# Shaping a nanobody against a plasmid stabilization protein

The target is a bacterial plasmid stabilization system protein.

Target sequence: MYAIVVHRRAARYLRKLPQDQQVKIKHVLAQMKNGPLGLSGIKSMVGDWAGYRRIRVGNVRIIFWIDELKNVVYVDHIGPRGDVYKDKT

Starting nanobody, numbered sequentially along its chain: EVQLVESGGGLVQAGGSLRLSCAASGFTVDDYMMGWYRQAPGKQRVVVASIFPGGGTNYPDSVKGRFTISRDNAKNTVYLQMNSLKPEDTAVYYCAKYVFSDTGYFYHWGQGTQVTVSS

Backbone model:
């Protein structure tokens, strides 16, 4: 069974979503406890970003990585599909 | 604002060691995937080490066992320990912060530090 660690930025975004979307996302995260790679719809990221995975839940994308030695899923980012934050300050 | 400042490069003989430092400001280094890249003259910039927020690391076969990425969260600094250096390791080395978005992937880069390995 995997532990799920949600980064504070991902948790903050999740809390701002409508309650029905929060429930859907929390359900997906709970399913990851039984083996995240068993879920359908997971896609591996490639190139320099290899090791990260992503899954779409409605209009929301979850980006995570898995530490198989510790059996931990690290949820790094939850965000909208669409506009991106600028990477300039 | 995000800034990444590399240091520790220099001239070293083959077989030697160097430790590069990347001092970060505007974010905390344990919150993002961080990487070291290198670019030799006329070649593309390529990754040589990366470290995940939770501490997992990746290395290409060309440097595995010789290079080690680490970080010191108290100093907000990422390191690259380079051992058993070879002339083919000569390049400008860049620190990178990885940034996710829903439509793309972005990097913040440092200015680079030159590493020259003489035979």
């Amino acid at each position: 069974m995997y532990a799920i660690v949600v980064h504070r930025r991902a948790a903050r975004y999740l809390r701002k979503l409508p309650q029905d979307q929060q429930v859907k996302i929390k359900h997906v995260l709970a399913q990851m406890k039984n083996g995240p790679l068993g879920l359908s719809g997971i896609k591996s990221m490639v190139g320099d970003w290899a090791g990260y995975r992503r899954i779409r839940v409605g209009n929301v994308r979850i980006i995570f990585w898995i530490d198989e030695l510790k059996n931990v899923v690290y949820v790094d980012h939850i965000g909208p599909r669409g506009d991106v934050y600028k990477d300039k300050t | 604002e995000v800034q990444l400042v590399e240091s520790g490069g220099g001239l070293v003989q083959a077989g030697g060691s160097l430790r590069l430092s990347c001092a970060a400001s505007g974010f905390t280094v344990d919150d993002y995937m961080m990487g070291w890249y290198r670019q030799a003259p006329g070649k593309q910039r390529v990754v040589v080490a990366s470290i995940f927020p939770g501490g997992g690391t990746n290395y290409p076969d060309s440097v595995k066992g010789r290079f080690t990425i680490s970080r010191d969260n108290a100093k907000n600094t990422v390191y690259l320990q380079m051992n058993s250096l070879k002339p083919e390791d000569t390049a400008v080395y860049y620190c990178a912060k990885y940034v996710f978005s829903d439509t793309g992937y972005f990097y913040h880069w440092g200015q680079g530090t030159q590493v020259t390995v003489s035979s």

All structures and binding outcomes here are computed predictions, not measurements.

## Around target Trp49 and Tyr52

Step 1, M33L+Y98V+D102S, lowers predicted affinity, so the starting design remains the current lead. In that lead, binder Met33 rests against target Tyr52, binder Tyr98 against target Asp48 and Trp49, and binder Asp102 against target Pro80. The variant has no reliable pose, leaving the cause unclear.

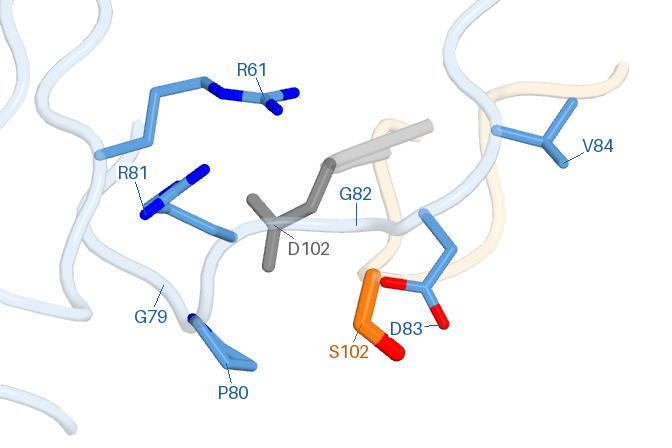
D102S near target Arg61, Pro80 and Val84, with the old side chain gray, the new one orange and target residues blue. Each close-up shows one of several predicted models, with close polar atoms joined by dashes; a bond that most other predictions lack is treated as absent in the text.

Step 2, F52L+D102L+T103I, is predicted to be harmless, but is not kept. Binder Leu52 retains target Gly51 and Tyr52 while losing Trp65, and binder Leu102 still meets target Pro80, suggesting that this contact needs no charge. Binder Ile103 finds no lasting partner, and the salt bridge from binder Asp31 to target Arg8 disappears.

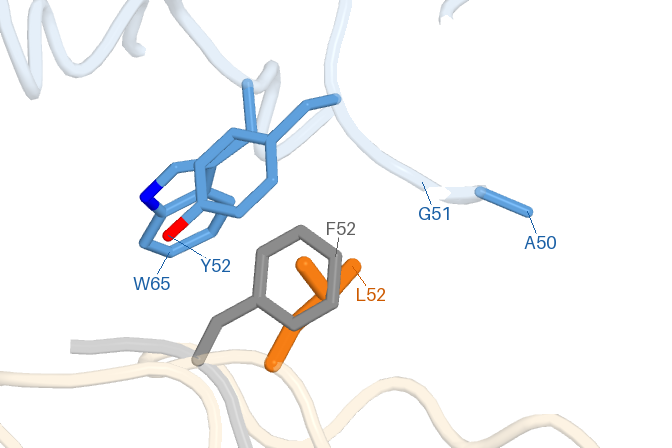
F52L beside target Gly51, Tyr52 and Trp65.

Step 3, F52Q+G55V+S101L+H108R, gives a much poorer predicted binder. Of the replaced residues, only Phe52 makes substantial contact. Polar glutamine may be a poor substitute for its ring between target aromatics, but the variant cannot be placed with confidence.

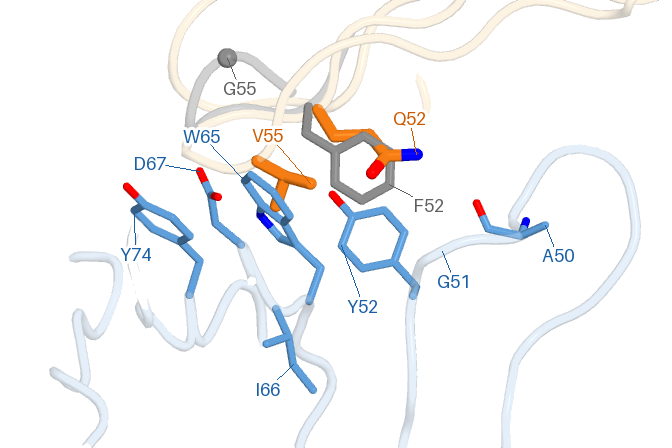
F52Q+G55V laid onto the earlier design's pose, near target Tyr52, Trp65 and Tyr74.

With step 4, M33R+G54F+Y107I, predicted affinity is higher, and the variant becomes the current lead. Binder Arg33 stays against target Tyr52 and adds a hydrogen bond to the target's Ala50 backbone. Where glycine offered no side chain, binder Phe54 covers target Val5 and Tyr74. Binder Ile107 trades tyrosine's hydrogen bonds to target Asp48 and Trp49 for packing alone. Burying more nonpolar surface plausibly helps, though no substitution is isolated.

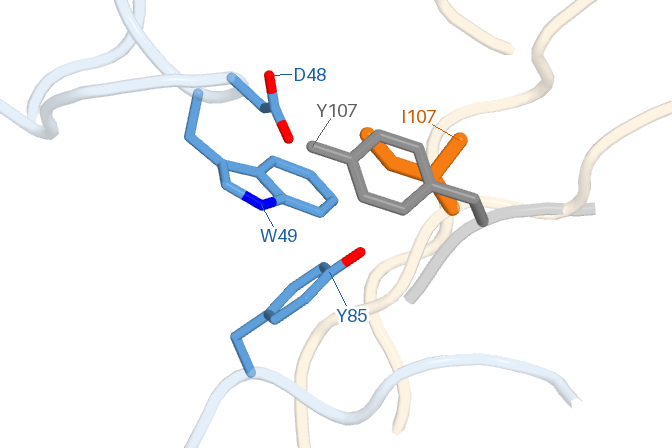
Y107I beside target Asp48, Trp49 and Tyr85.

## Around target His7, Arg8 and Arg61

The predicted effect of step 5, D30Y+G56N+S101A+F106N, is strongly negative. Binder Tyr30 gains a backbone hydrogen bond with target His7, and binder Asn56 bonds to target Tyr52. Binder Ala101 preserves a backbone bond to target Arg61, while position 106 stays peripheral. However, the pose shifts and binder Arg33 loses target Ala50 and Tyr52, which may outweigh the new bonds.

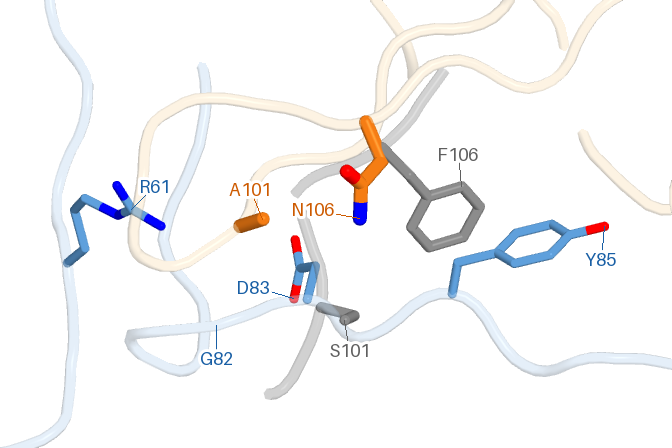
S101A+F106N near target Arg61 and Tyr85, with the old binder laid onto the new pose.

Step 6, D31E+F52Y+I107D, is predicted to be very harmful. The binder repositions: its Glu31 forms salt bridges with target Arg8 and Arg12, and its new Tyr52 leaves target Trp65 for Asp48 and Trp49. Binder Asp107 loses isoleucine's packing, perhaps repelled by target Asp48, and binder Arg33 again loses target Ala50 and Tyr52. Extra salt bridges apparently do not compensate.

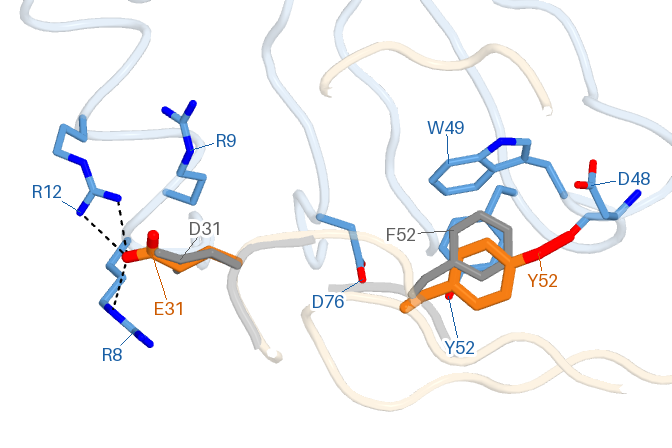
D31E+F52Y near target Arg8, Arg12, Trp49 and Tyr52, with the old binder laid onto the new pose.

After step 7, P53L+T57K+Y105D, the nanobody is predicted to bind more tightly, and all three substitutions carry forward. Binder Leu53 settles against target His7 and Asp76, which proline only grazed, while binder Lys57 has no stable contact. Binder Asp105 gives up much of tyrosine's broad packing but retains target Trp49 and forms a salt bridge with target Arg61. Binder Asp30 also pairs with target Arg8. Both shape and charge matching may contribute.

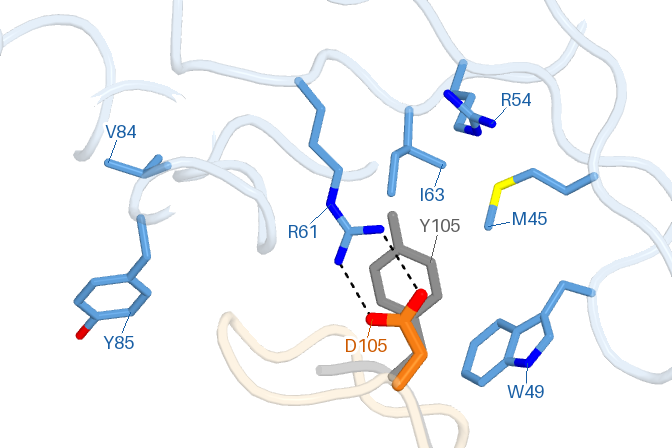
Y105D among target Met45, Trp49, Arg61 and Tyr85.

## The target loop from Asp48 to Tyr52

Predicted affinity is far lower with step 8, R33D+Y98H+I107F. In the current lead, these binder positions touch target Tyr52, Trp49 and Asp48, respectively. Reversing the charge at position 33 near an acidic loop could be costly, but there is no dependable pose to support that reading.

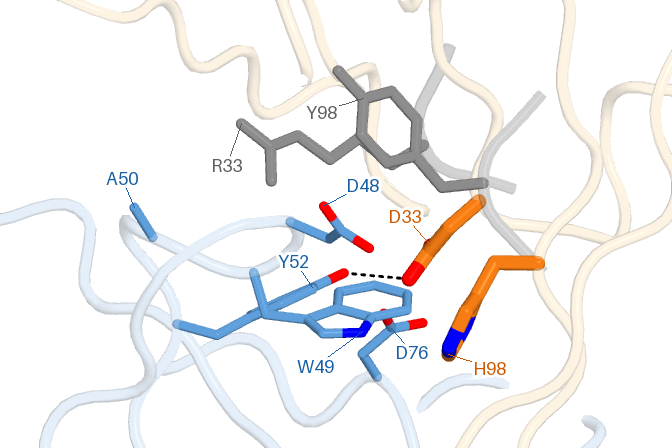
R33D+Y98H near target Asp48, Trp49 and Tyr52.

Step 9, R33V+F52V+F106Y, yields a far poorer predicted binder. Binder Arg33 and Phe52 both lie against target Tyr52, whereas binder Phe106 is marginal. Short, branched valines may fail to reach that target ring, although the new arrangement is uncertain.

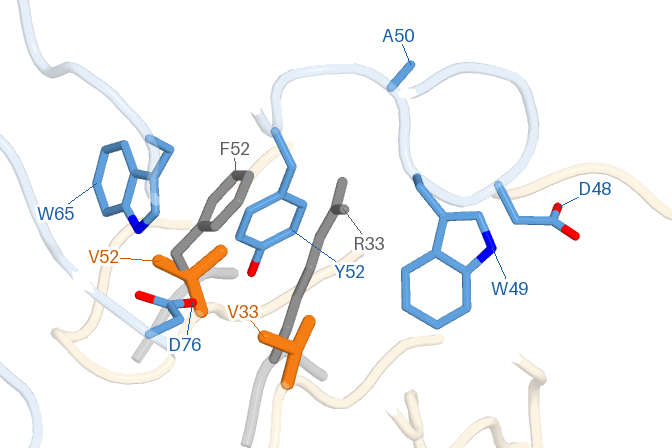
F52V+R33V near target Trp49, Tyr52 and Trp65.

For step 10, R33M+F52R+L53I, the predicted effect is neutral, and the current lead stands. Each new side chain keeps its predecessor's packing partners, and binder Arg52 adds a hydrogen bond to the target's Ala50 backbone. Arginine's long chain and flat tip can apparently replace a ring against target Tyr52 and Trp65, at least in this combination.

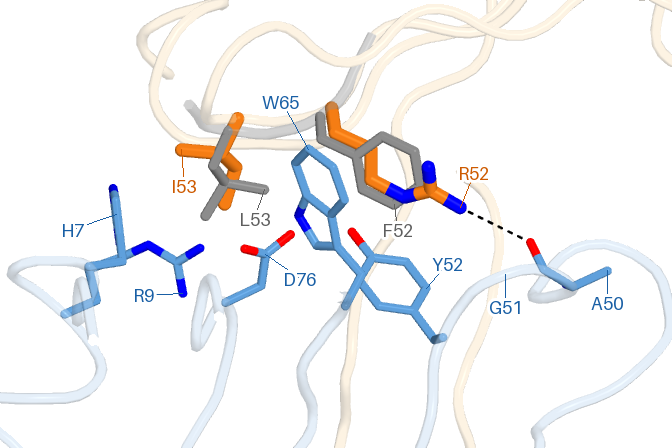
F52R+L53I beside target His7, Ala50, Tyr52 and Trp65.

Step 11, R33K+F52R+L53I+I107K, is predicted to be harmful. It differs from the previous variant only by its two new lysines, implicating one or both. Binder Lys33 bonds to the backbone of target Asp48, and binder Lys107 pairs with its charge. Yet the pose moves, and target Tyr52 loses contact with binder positions 33 and 100, so charge pairing may come at the expense of packing.

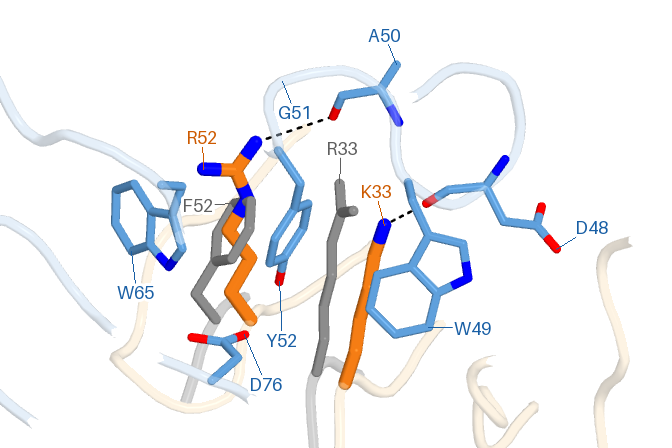
F52R+R33K near target Asp48, Trp49, Tyr52 and Trp65.

Step 12, G55N+Y98G+V99T+F106E, produces a better predicted binder, which becomes the current lead. The new residues hardly engage: binder Asn55 brushes target Trp65, and the others brush target Trp49. With binder Tyr98 gone, binder Arg33 lies against target Trp49 and bonds to the target's Asp48 backbone. Removing the ring may make room for arginine, but some bonds to target His7 and Arg8 are lost, so the contacts explain the gain only partly.

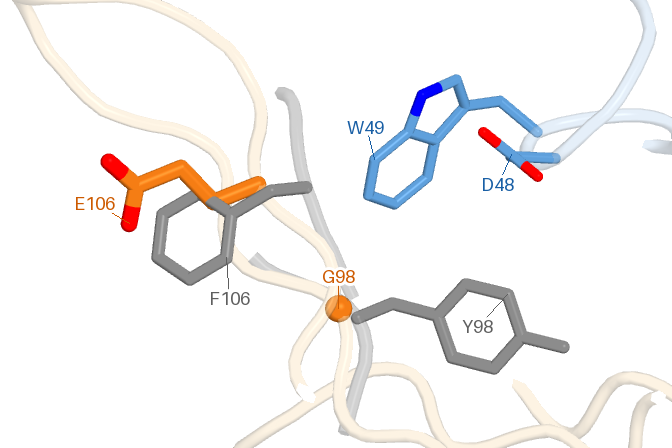
Y98G+F106E beside target Asp48 and Trp49.

## CDR2 and the interface rim

With step 13, N55R+G56A+E106R, the design is predicted to bind much more weakly. The replaced residues only skim target Trp65 and Trp49, and no trustworthy pose emerges, so contacts offer no explanation. Added positive charge against an arginine-rich target is one possibility.

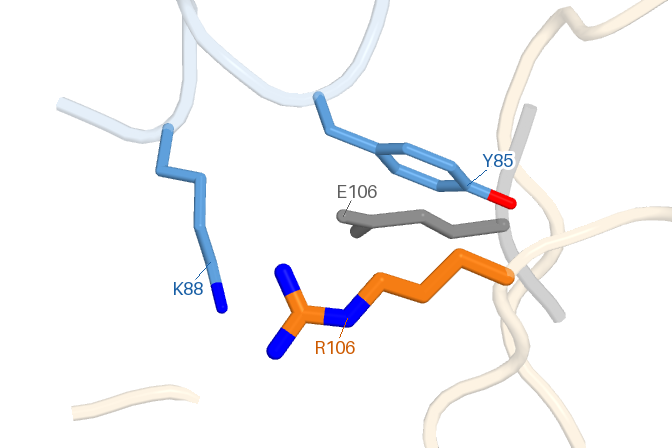
E106R near target Tyr85 and Lys88.

Step 14, F52W+G56Y+S101T, has a strongly negative predicted effect. Binder Trp52 extends to target Ala50, binder Tyr56 leans on target Trp65, and binder Thr101 makes a backbone bond with target Arg61. Meanwhile, binder Leu53 loses backbone hydrogen bonds with target Trp65 and Asp76, and binder Arg33 leaves target Tyr52. The larger rings may crowd an already fitted loop.

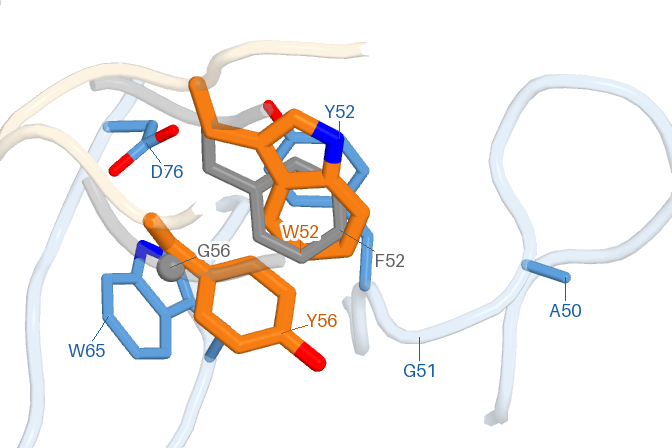
F52W+G56Y beside target Ala50, Tyr52 and Trp65.

In step 15, F52R+N55G+N58L+T99V, predicted affinity is lower. Binder Arg52 keeps target Tyr52 and Trp65 and bonds to the target's Gly51 backbone, while binder positions 55 and 99 contribute little contact. Binder Leu58 cannot reproduce asparagine's hydrogen bond to the target's Ala50 backbone and also loses target Gly51, a plausible cost.

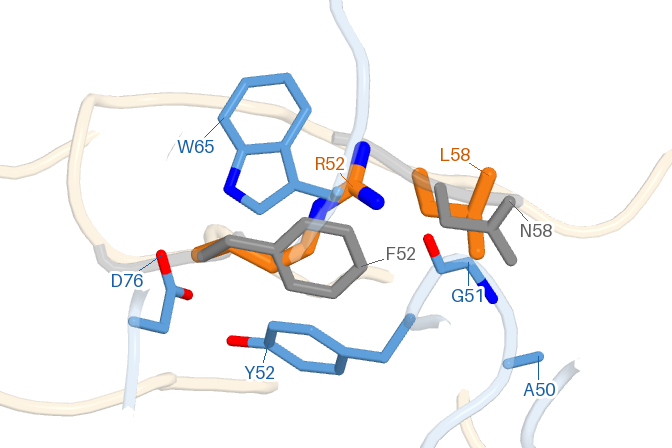
F52R+N58L beside target Ala50, Gly51 and Tyr52.

Step 16, F54Y+N58M+T99L, gives a poorer predicted binder. Binder Tyr54 retains target Val5, His7 and Tyr74, and binder Leu99 stays marginal. Binder Met58 preserves packing against target Ala50 and Gly51 but lacks the hydrogen bond. Both replacements of Asn58 thus suggest that this bond matters, though neither is tested alone.

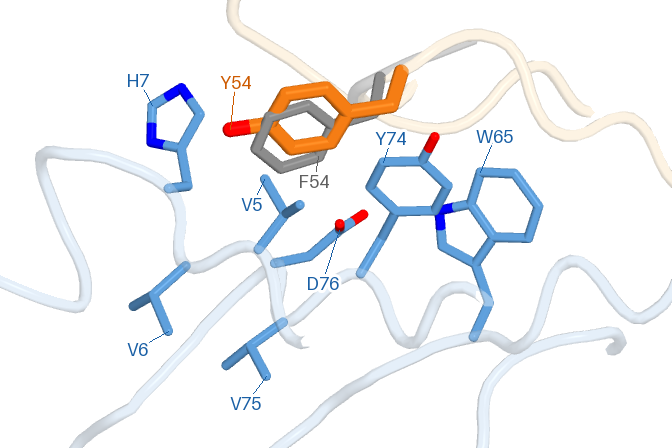
F54Y beside target Val5, His7 and Tyr74.

## The whole interface

The best design comes from step 12 and combines the substitutions of steps 4, 7 and 12. Its predicted affinity is far higher than the starting nanobody's, and its interface is modeled with confidence.

Final sequence: EVQLVESGGGLVQAGGSLRLSCAASGFTVDDYRMGWYRQAPGKQRVVVASIFLFNGKNYPDSVKGRFTISRDNAKNTVYLQMNSLKPEDTAVYYCAKGTFSDTGDEIHWGQGTQVTVSS

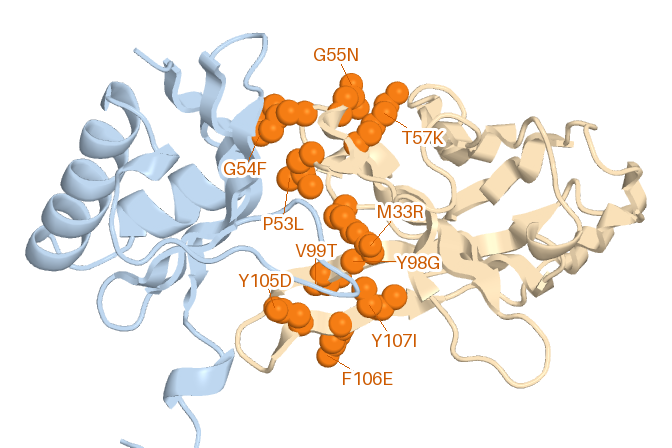
The final complex, with the target pale blue, the binder pale orange and side chains that differ from the start as orange spheres.

The predictions favor nonpolar cover for the target's aromatic surface. Binder Phe100 lies against target Trp49, Tyr52, Ile63 and His77, although it is never varied. In CDR2, they favor phenylalanine at 52 against target Tyr52 and Trp65, a branched aliphatic residue at 53 against target His7 and Asp76, and phenylalanine at 54 over target Val5 and Tyr74. Leucine or arginine at 52 is tolerated in some combinations.

Along the target's Asp48 to Tyr52 loop, the favored binder has a long arginine at 33, hydrogen bonds from its Tyr37 and Asn58, and nonpolar isoleucine at 107. Acidic residues at binder positions 31 and 105 complement target Arg8 and Arg61, respectively.

The predictions disfavor combinations with short or acidic residues at binder position 33, bulkier rings at 52 and 56, nonpolar residues at 58, or a charge at 107. Because substitutions always come in groups, these preferences are inferences. More broadly, they argue against adding bonds at the cost of pulling binder position 33 away from target Tyr52.